Edits to a minibinder against bacterial pirin

The target is pirin from bacteria, possibly a single domain of it.

Target sequence: MEPISPGEILVEEYMRPYGLSQNAVAAAIGVDPMRISQIVRGTRAISADTALRLSRLFGTSDLFWLNLQDRYEIERLHDTMGPVLERIEPVRT

Starting minibinder: MLEKLKELAEKIKSVKTAPELFKRISELADLLKEVETEEELEEHKKILEELKEIAKKFPPRARRAAQYNLENIQADADALEKILKERRKRQ

This is the structural model for those sequences.
């Protein structure tokens, strides 16, 4: 199962249906267009600052975009970190 | 507080688009911060279950994005339930 990036949600569920370019989004939230392009390509994580700006623009909760980012990163790492994680012993309770 | 939960419960019946779905989920997350009683939490959890069912009807991309956020709400609601049960035991 392929992880779904926050950039993919931004493009496919918001920008494309609303007819918004990357430059329009960047202008609307007051950030450099490079930041938006990197998020869309998946080469830049959404920071808390950017997440709040996007949430204001699109009417989502403060954590909406960060929840997507965290899940994307965890899912990607689970695909490759299995052996590393198996070598870590849980603490006894 | 129950009035806001009842309003949200009505709004979710007409969800048709992914942005609408994400907005309703976001509102549910925000309302959890205002839940103070077990009765309010039970109403909140009913809406949570309904949104989980609604999300299943969406295409995979939107469905998974919704489910990620719904899982976080579930975890927070479970934590609050534990707090409220401890409060009741002290009475």
């Amino acid at each position: 199962m392929e992880p779904i990036s926050p950039g993919e949600i931004l493009v496919e569920e918001y920008m494309r249906p609303y007819g918004l370019s990357q430059n329009a989004v960047a202008a609307a939230i007051g950030v450099d267009p490079m930041r938006i392009s990197q998020i869309v390509r998946g080469t830049r994580a959404i920071s808390a600052d950017t997440a709040l700006r996007l949430s204001r623009l699109f009417g989502t909760s403060d954590l909406f975009w960060l929840n997507l980012q965290d899940r994307y990163e965890i899912e990607r790492l689970h695909d490759t970190m299995g052996p590393v994680l198996e070598r870590i012993e849980p603490v006894r309770t | 507080m129950l009035e806001k939960l009842k309003e949200l419960a009505e709004k979710i019946k007409s969800v048709k688009t992914a942005p609408e779905l994400f907005k309703r989920i976001s509102e549910l997350a925000d309302l959890l911060k205002e839940v103070e009683t077990e009765e309010e939490l039970e109403e909140h959890k009913k809406i949570l279950e309904e949104l989980k069912e609604i999300a299943k009807k969406f295409p995979p991309r939107a469905r998974r994005a919704a489910q990620y956020n719904l899982e976080n709400i579930q975890a927070d609601a479970d934590a609050l339930e534990k707090i409220l049960k401890e409060r009741r035991k002290r009475q």

All structures and outcomes described here are model predictions rather than experimental results.

Round 1 tests S26L+R64M+N69I, which is expected to be a far weaker binder than the start. In the starting binder, Ser26 on helix 2 hydrogen-bonds to the backbone of target Ser61. On helix 4, Arg64 bonds to the backbone of target Glu2 and forms a salt bridge with Glu75, while Asn69 bonds to target Asn67. The hydrophobic replacements cannot keep these bonds, which may explain why no reliable pose emerges.

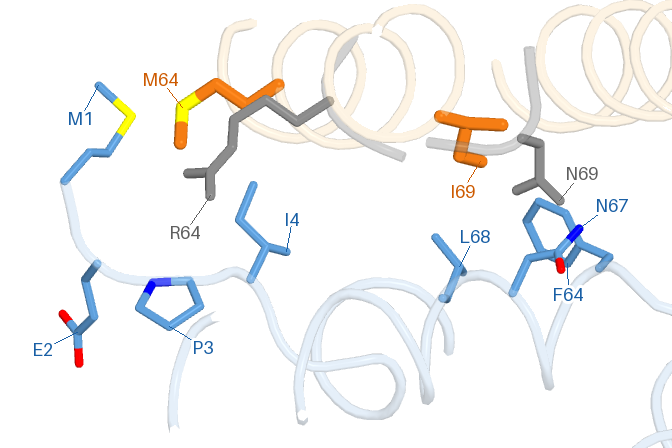
R64M and N69I near target Met1, Glu2, Phe64 and Asn67, with old side chains gray, new ones orange and target residues blue. The close-ups each come from a single predicted structure, whose polar contacts are dashed; the text follows the consensus of the predictions, so the two can differ.

Round 2 introduces P60E+N69Q+N72V, and predicted affinity is higher. All lie on helix 4. The longer Gln69 keeps the contacts with target Phe64 and Asn67 and adds a hydrogen bond to the Phe64 backbone, a plausible source of the gain. Val72 gives up a hydrogen bond to target Asn67, and Glu60, like the proline, only grazes target Ile4. This design becomes the running best.

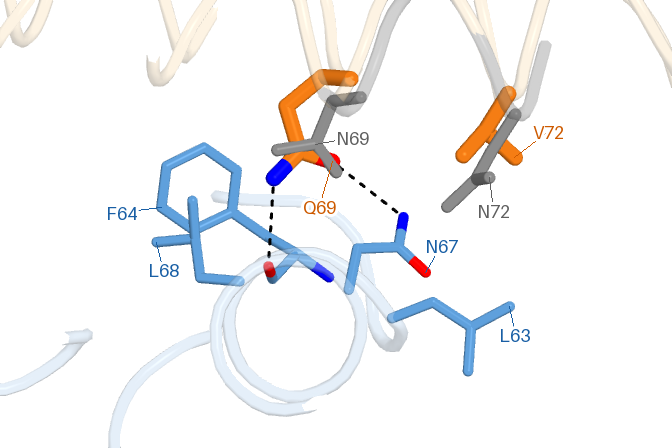
N69Q and N72V beside target Leu63, Phe64, Asn67 and Leu68.

In round 3, K23G+E71D+K89R leaves predicted affinity about the same. The shorter Asp71 on helix 4 retains the salt bridge to target Arg71. Binder position 23 only brushes target Gly59, and position 89 has no lasting contact. Elsewhere, binder Glu60 gains contact with target Met1, while binder Ala18 loosens from target Glu13. The edits are not kept.

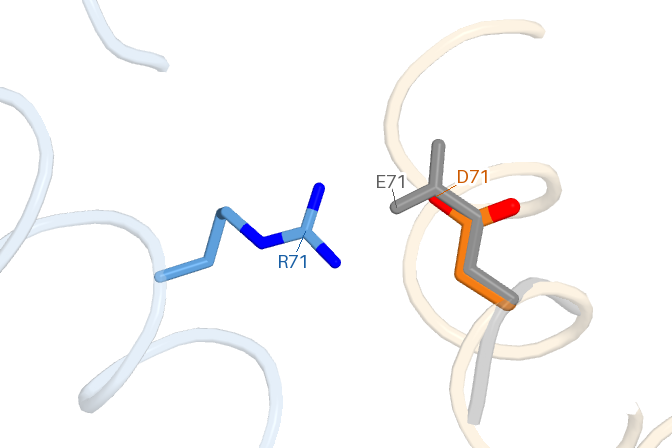
E71D opposite target Arg71.

Round 4 tries E71D+I83E, a better predicted binder that becomes the running best. Asp71 again pairs with target Arg71, with the same shifts at binder Glu60 and Ala18. Position 83, farther along helix 4, stays clear of the target. The contacts do not explain why this round outperforms round 3.

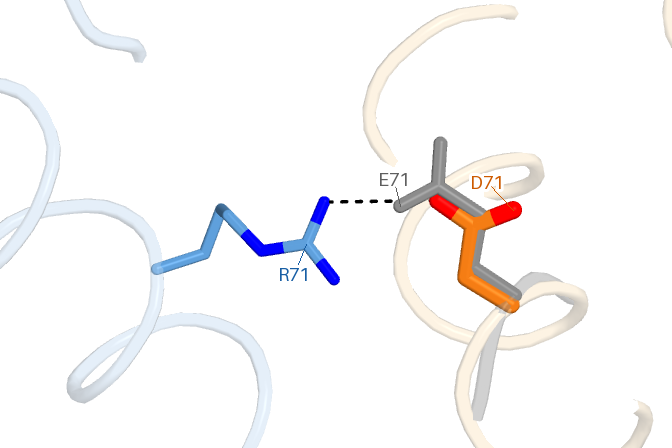
E71D with target Arg71.

For R61Y+R64I in round 5, predicted affinity is much lower. Binder Arg61 on helix 4 lies across target Ile4, Ile9 and Glu12 and forms salt bridges with Glu8 and Glu13. Tyr61 hydrogen-bonds to Glu8 but loses both bridges and the Ile9 contact. Ile64 still rests on target Met1 and Ile4, without the bonds to Glu2 and Glu75. Neutral side chains appear to suit this acidic surface poorly, and the running best stands.

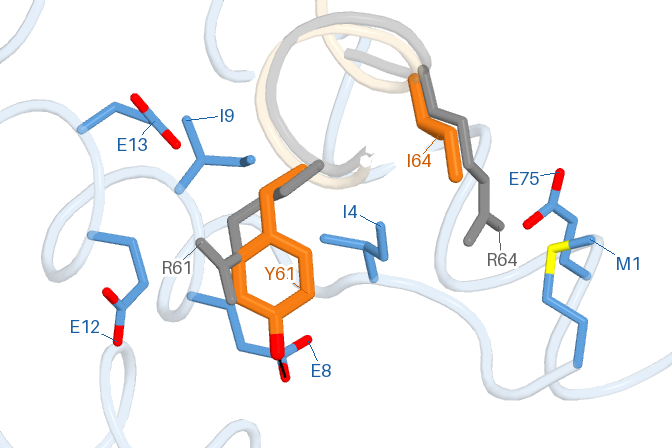
R61Y and R64I among target Met1, Ile4, Glu8, Glu13 and Glu75.

Round 6, F22R+E60Y+V72A, is computed to be highly unfavorable and is discarded. In the running best, Phe22 on helix 2 sits against target Glu13, Tyr14 and Phe64. A charged arginine may fit badly in this largely aromatic patch. However, the complex cannot be placed reliably, and the helix 4 edits near target Met1 and Asn67 may also contribute.

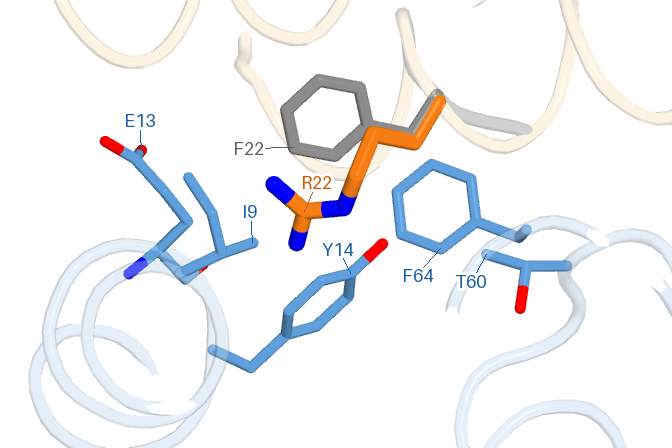
F22R, laid onto the earlier design's pose, near target Glu13, Tyr14 and Phe64.

Round 7 makes A62F+R64Y+V72D, and a far weaker binder is expected, so the running best holds. Tyr64 removes the charge that pairs with target Glu75. Phe62 adds bulk where alanine just reaches target Glu13, and Asp72 brings a negative charge near target Asn67. Any of these helix 4 edits could matter, but the pose is too uncertain to tell.

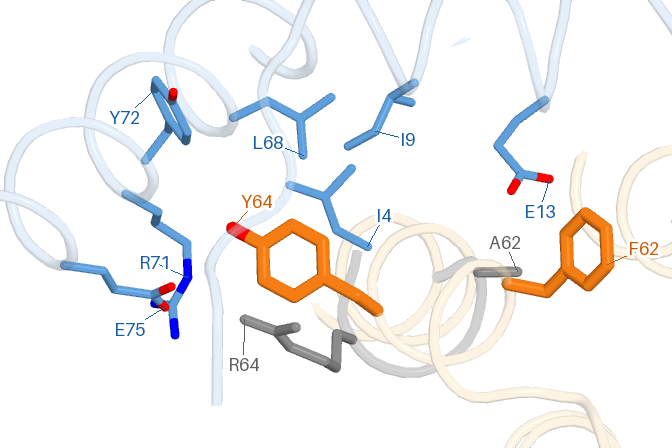
R64Y and A62F with target Ile4, Ile9, Glu13 and Glu75.

With A18V+R61K+R64E, round 8 gives a much poorer predicted binder and is dropped. Glu64 reverses the charge facing target Glu75, which probably causes repulsion. Lys61 stays positive but lacks arginine's broad hydrogen-bonding head, and Val18 enlarges a helix 2 residue beside target Glu13. No dependable pose results, and the round does not show whether lysine alone would be tolerated.

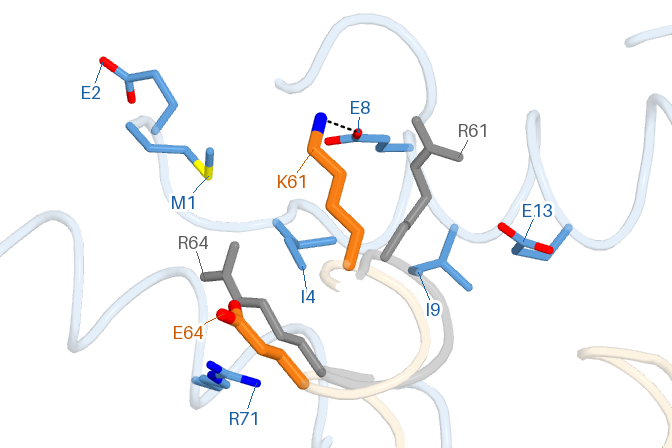
R61K and R64E near target Glu2, Ile4, Glu8 and Glu13.

In round 9, P19W+R61G sharply lowers predicted affinity and is set aside. Glycine removes the whole side chain that bridges target Glu8 and Glu13, and may loosen helix 4. Tryptophan may be too large for the helix 2 site where Pro19 nestles against target Tyr14 and Tyr18. Both explanations are tentative because the binding mode is unresolved.

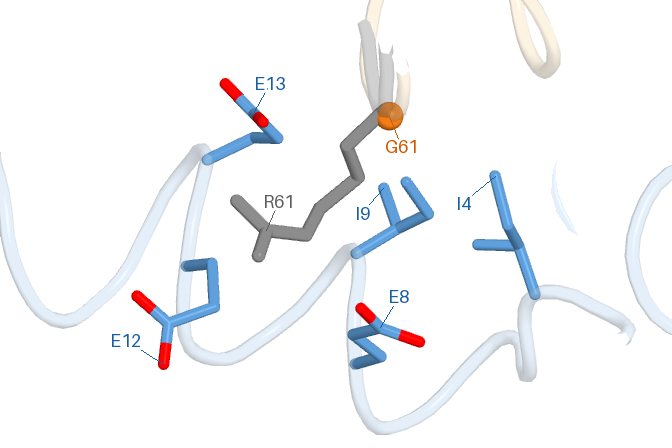
R61G, laid onto the earlier design's pose, facing target Ile4, Glu8, Ile9, Glu12 and Glu13.

Round 10 tests R61M+R64I, which is computed to be unfavorable and is not adopted. Met61 preserves packing against target Ile4, Glu8, Ile9 and Glu12, and Ile64 against Met1 and Ile4, but their salt bridges are gone. This variant differs from round 5 only at position 61 and loses less. Flexible methionine therefore seems to mimic arginine's stem better than tyrosine does.

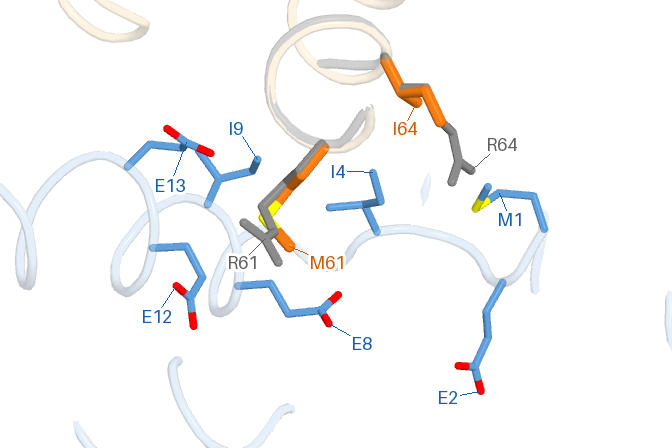
R61M and R64I against target Met1, Ile4, Glu8, Ile9 and Glu13.

Round 11 brings I25V+I47V+L48A, and the design is expected to be a stronger binder. Position 25 on helix 2 and positions 47 and 48 on helix 3 make no sustained target contact before or after. The smaller side chains might adjust how the binder's helices pack together, but the contacts offer no explanation. The edits join the running best.

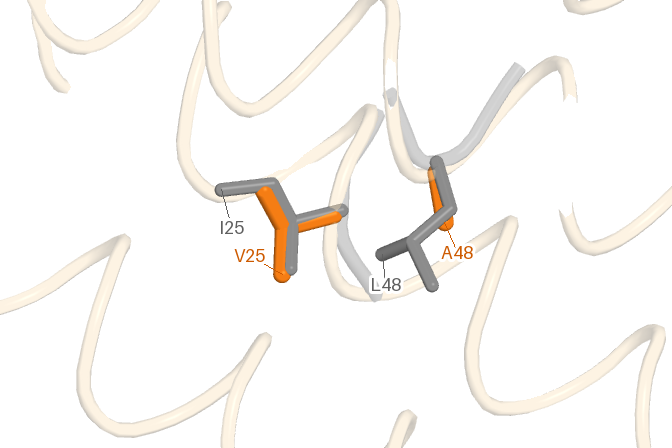
I25V and L48A, with no target residue close enough to be drawn.

P19M+Y68W+Q69F, in round 12, is a far poorer predicted binder and is rejected. In the running best, Tyr68 on helix 4 leans on target Arg71 and hydrogen-bonds to Glu75. Tryptophan lacks its hydroxyl, and Phe69 lacks the amide that bonds to target Phe64 and Asn67. Met19 also replaces the compact proline against target Tyr14 and Tyr18. Lost bonds and crowding are both plausible, as the model finds no convincing pose.

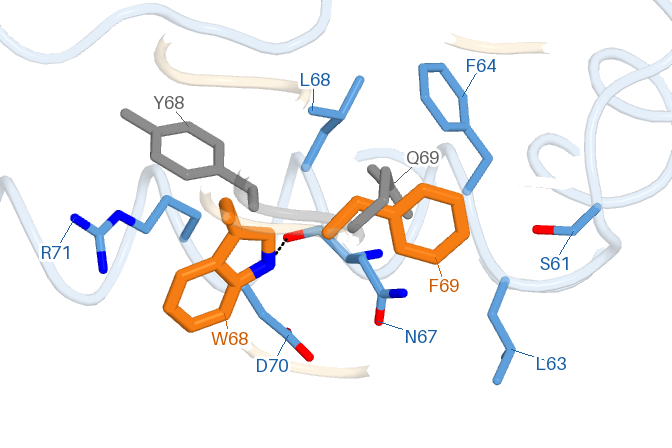
Y68W and Q69F beside target Phe64, Asn67, Leu68 and Arg71.

Round 13 applies E60K+R64L, and predicted affinity is lower, leaving the running best in place. Lys60 touches target Met1 just as glutamate does. Leu64 keeps the packing on target Met1 and Ile4 but forfeits the bonds to Glu2 and Glu75. That loss is the likelier cause, consistent with the earlier replacements of Arg64.

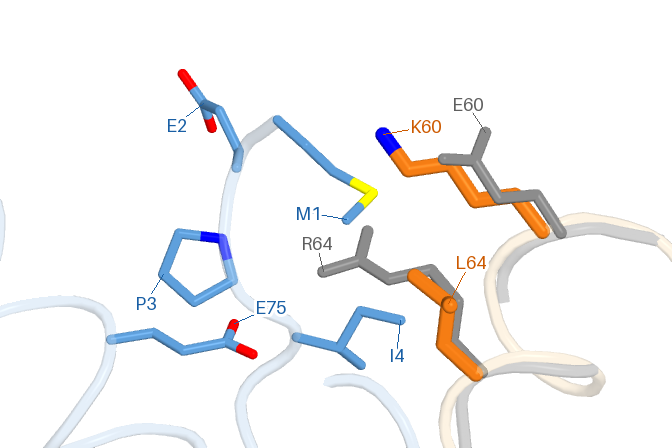
R64L and E60K near target Met1, Glu2, Ile4 and Glu75.

In round 14, E60W+Q69V+V72L is computed to be strongly unfavorable and is not retained. Val69 still meets target Phe64 but cannot hydrogen-bond to its backbone or to Asn67. Trp60 contacts target Ile4 instead of Met1, and binder Arg61 loses its salt bridge to target Glu13. Leu72 now presses on target Asn67, and binder Phe22 and Tyr68 gain packing, but this apparently cannot offset the lost polar bonds.

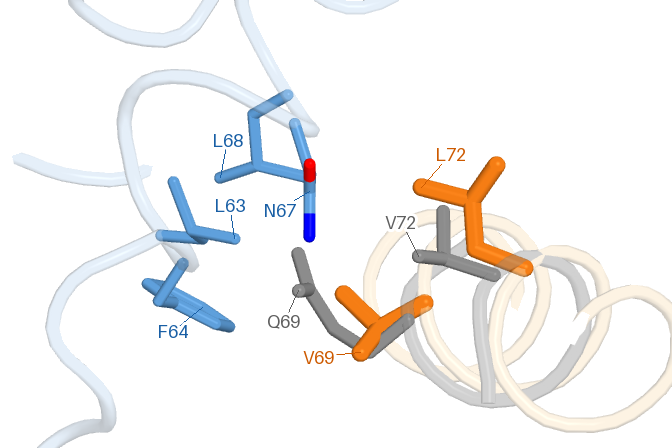
Q69V and V72L against target Leu63, Phe64, Asn67 and Leu68.

Round 15 tries A18L+F22Y+E60Q, which is expected to be a much weaker binder and is passed over. Leu18 adds bulk against target Glu13, and Tyr22 adds a hydroxyl near target Tyr14 and Phe64, so helix 2 may have little spare room. Gln60 removes a charge beside target Met1. Without a trustworthy pose, the cause remains open.

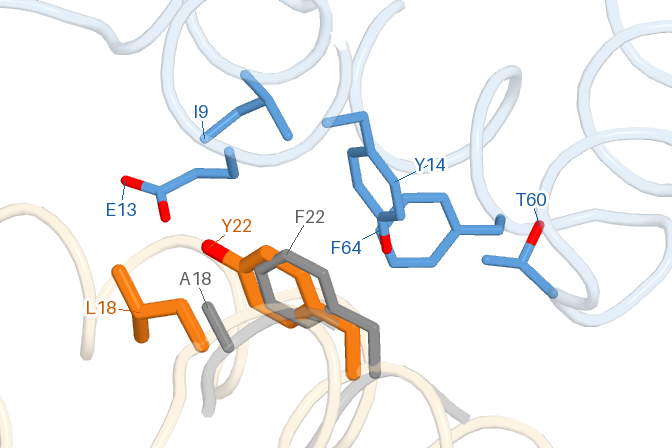
F22Y and A18L near target Ile9, Glu13, Tyr14 and Phe64.

For K57G+Q69N+A79R in round 16, predicted affinity is essentially unchanged, and the edits are not carried forward. Positions 57 on helix 3 and 79 on helix 4 have no persistent target contact. Asn69 keeps the hydrogen bond to target Asn67 but loses the one to the Phe64 backbone, while binder Tyr68 gains contact with target Leu68. The backbone bond thus seems dispensable here, which cautions against crediting it alone for round 2.

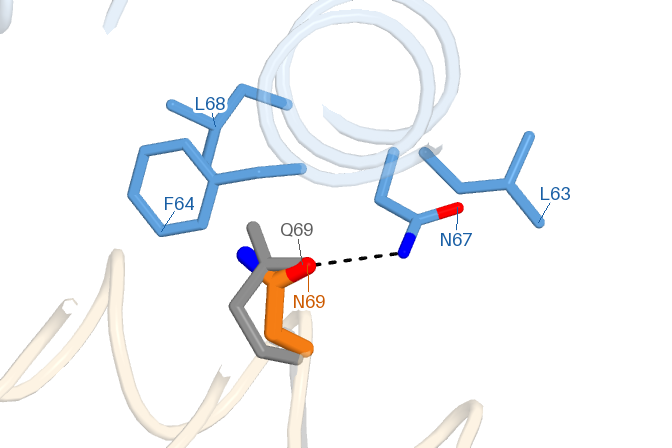
Q69N beside target Leu63, Phe64, Asn67 and Leu68.

The overall best is the round 11 design, carrying I25V+I47V+L48A+P60E+N69Q+E71D+N72V+I83E. It is a far better predicted binder than the start, and its interface is modelled with confidence.

Final sequence: MLEKLKELAEKIKSVKTAPELFKRVSELADLLKEVETEEELEEHKKVAEELKEIAKKFPERARRAAQYQLDVIQADADALEKELKERRKRQ

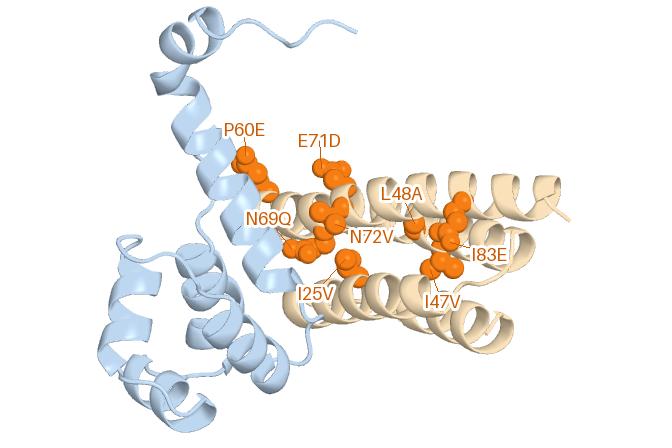
The whole final complex, with the target pale blue, the binder pale orange and side chains that differ from the start as orange spheres.

The predictions favor arginine at binder positions 61 and 64, with stems covering target Met1, Ile4 and Ile9 and charged tips reaching Glu8, Glu13 and Glu75. Farther along helix 4, they favor Tyr68 bonding to target Glu75, an amide at position 69 for target Asn67, and an acid at position 71 for target Arg71. On helix 2, the favored designs keep compact Ala18 and Pro19 against target Glu13, Tyr14 and Tyr18, Phe22 against target Tyr14 and Phe64, and Ser26 at the backbone of target Ser61. Because edits always come in groups, these preferences are inferences. The predictions argue against replacing either arginine, making position 69 hydrophobic, or enlarging the helix 2 contact residues.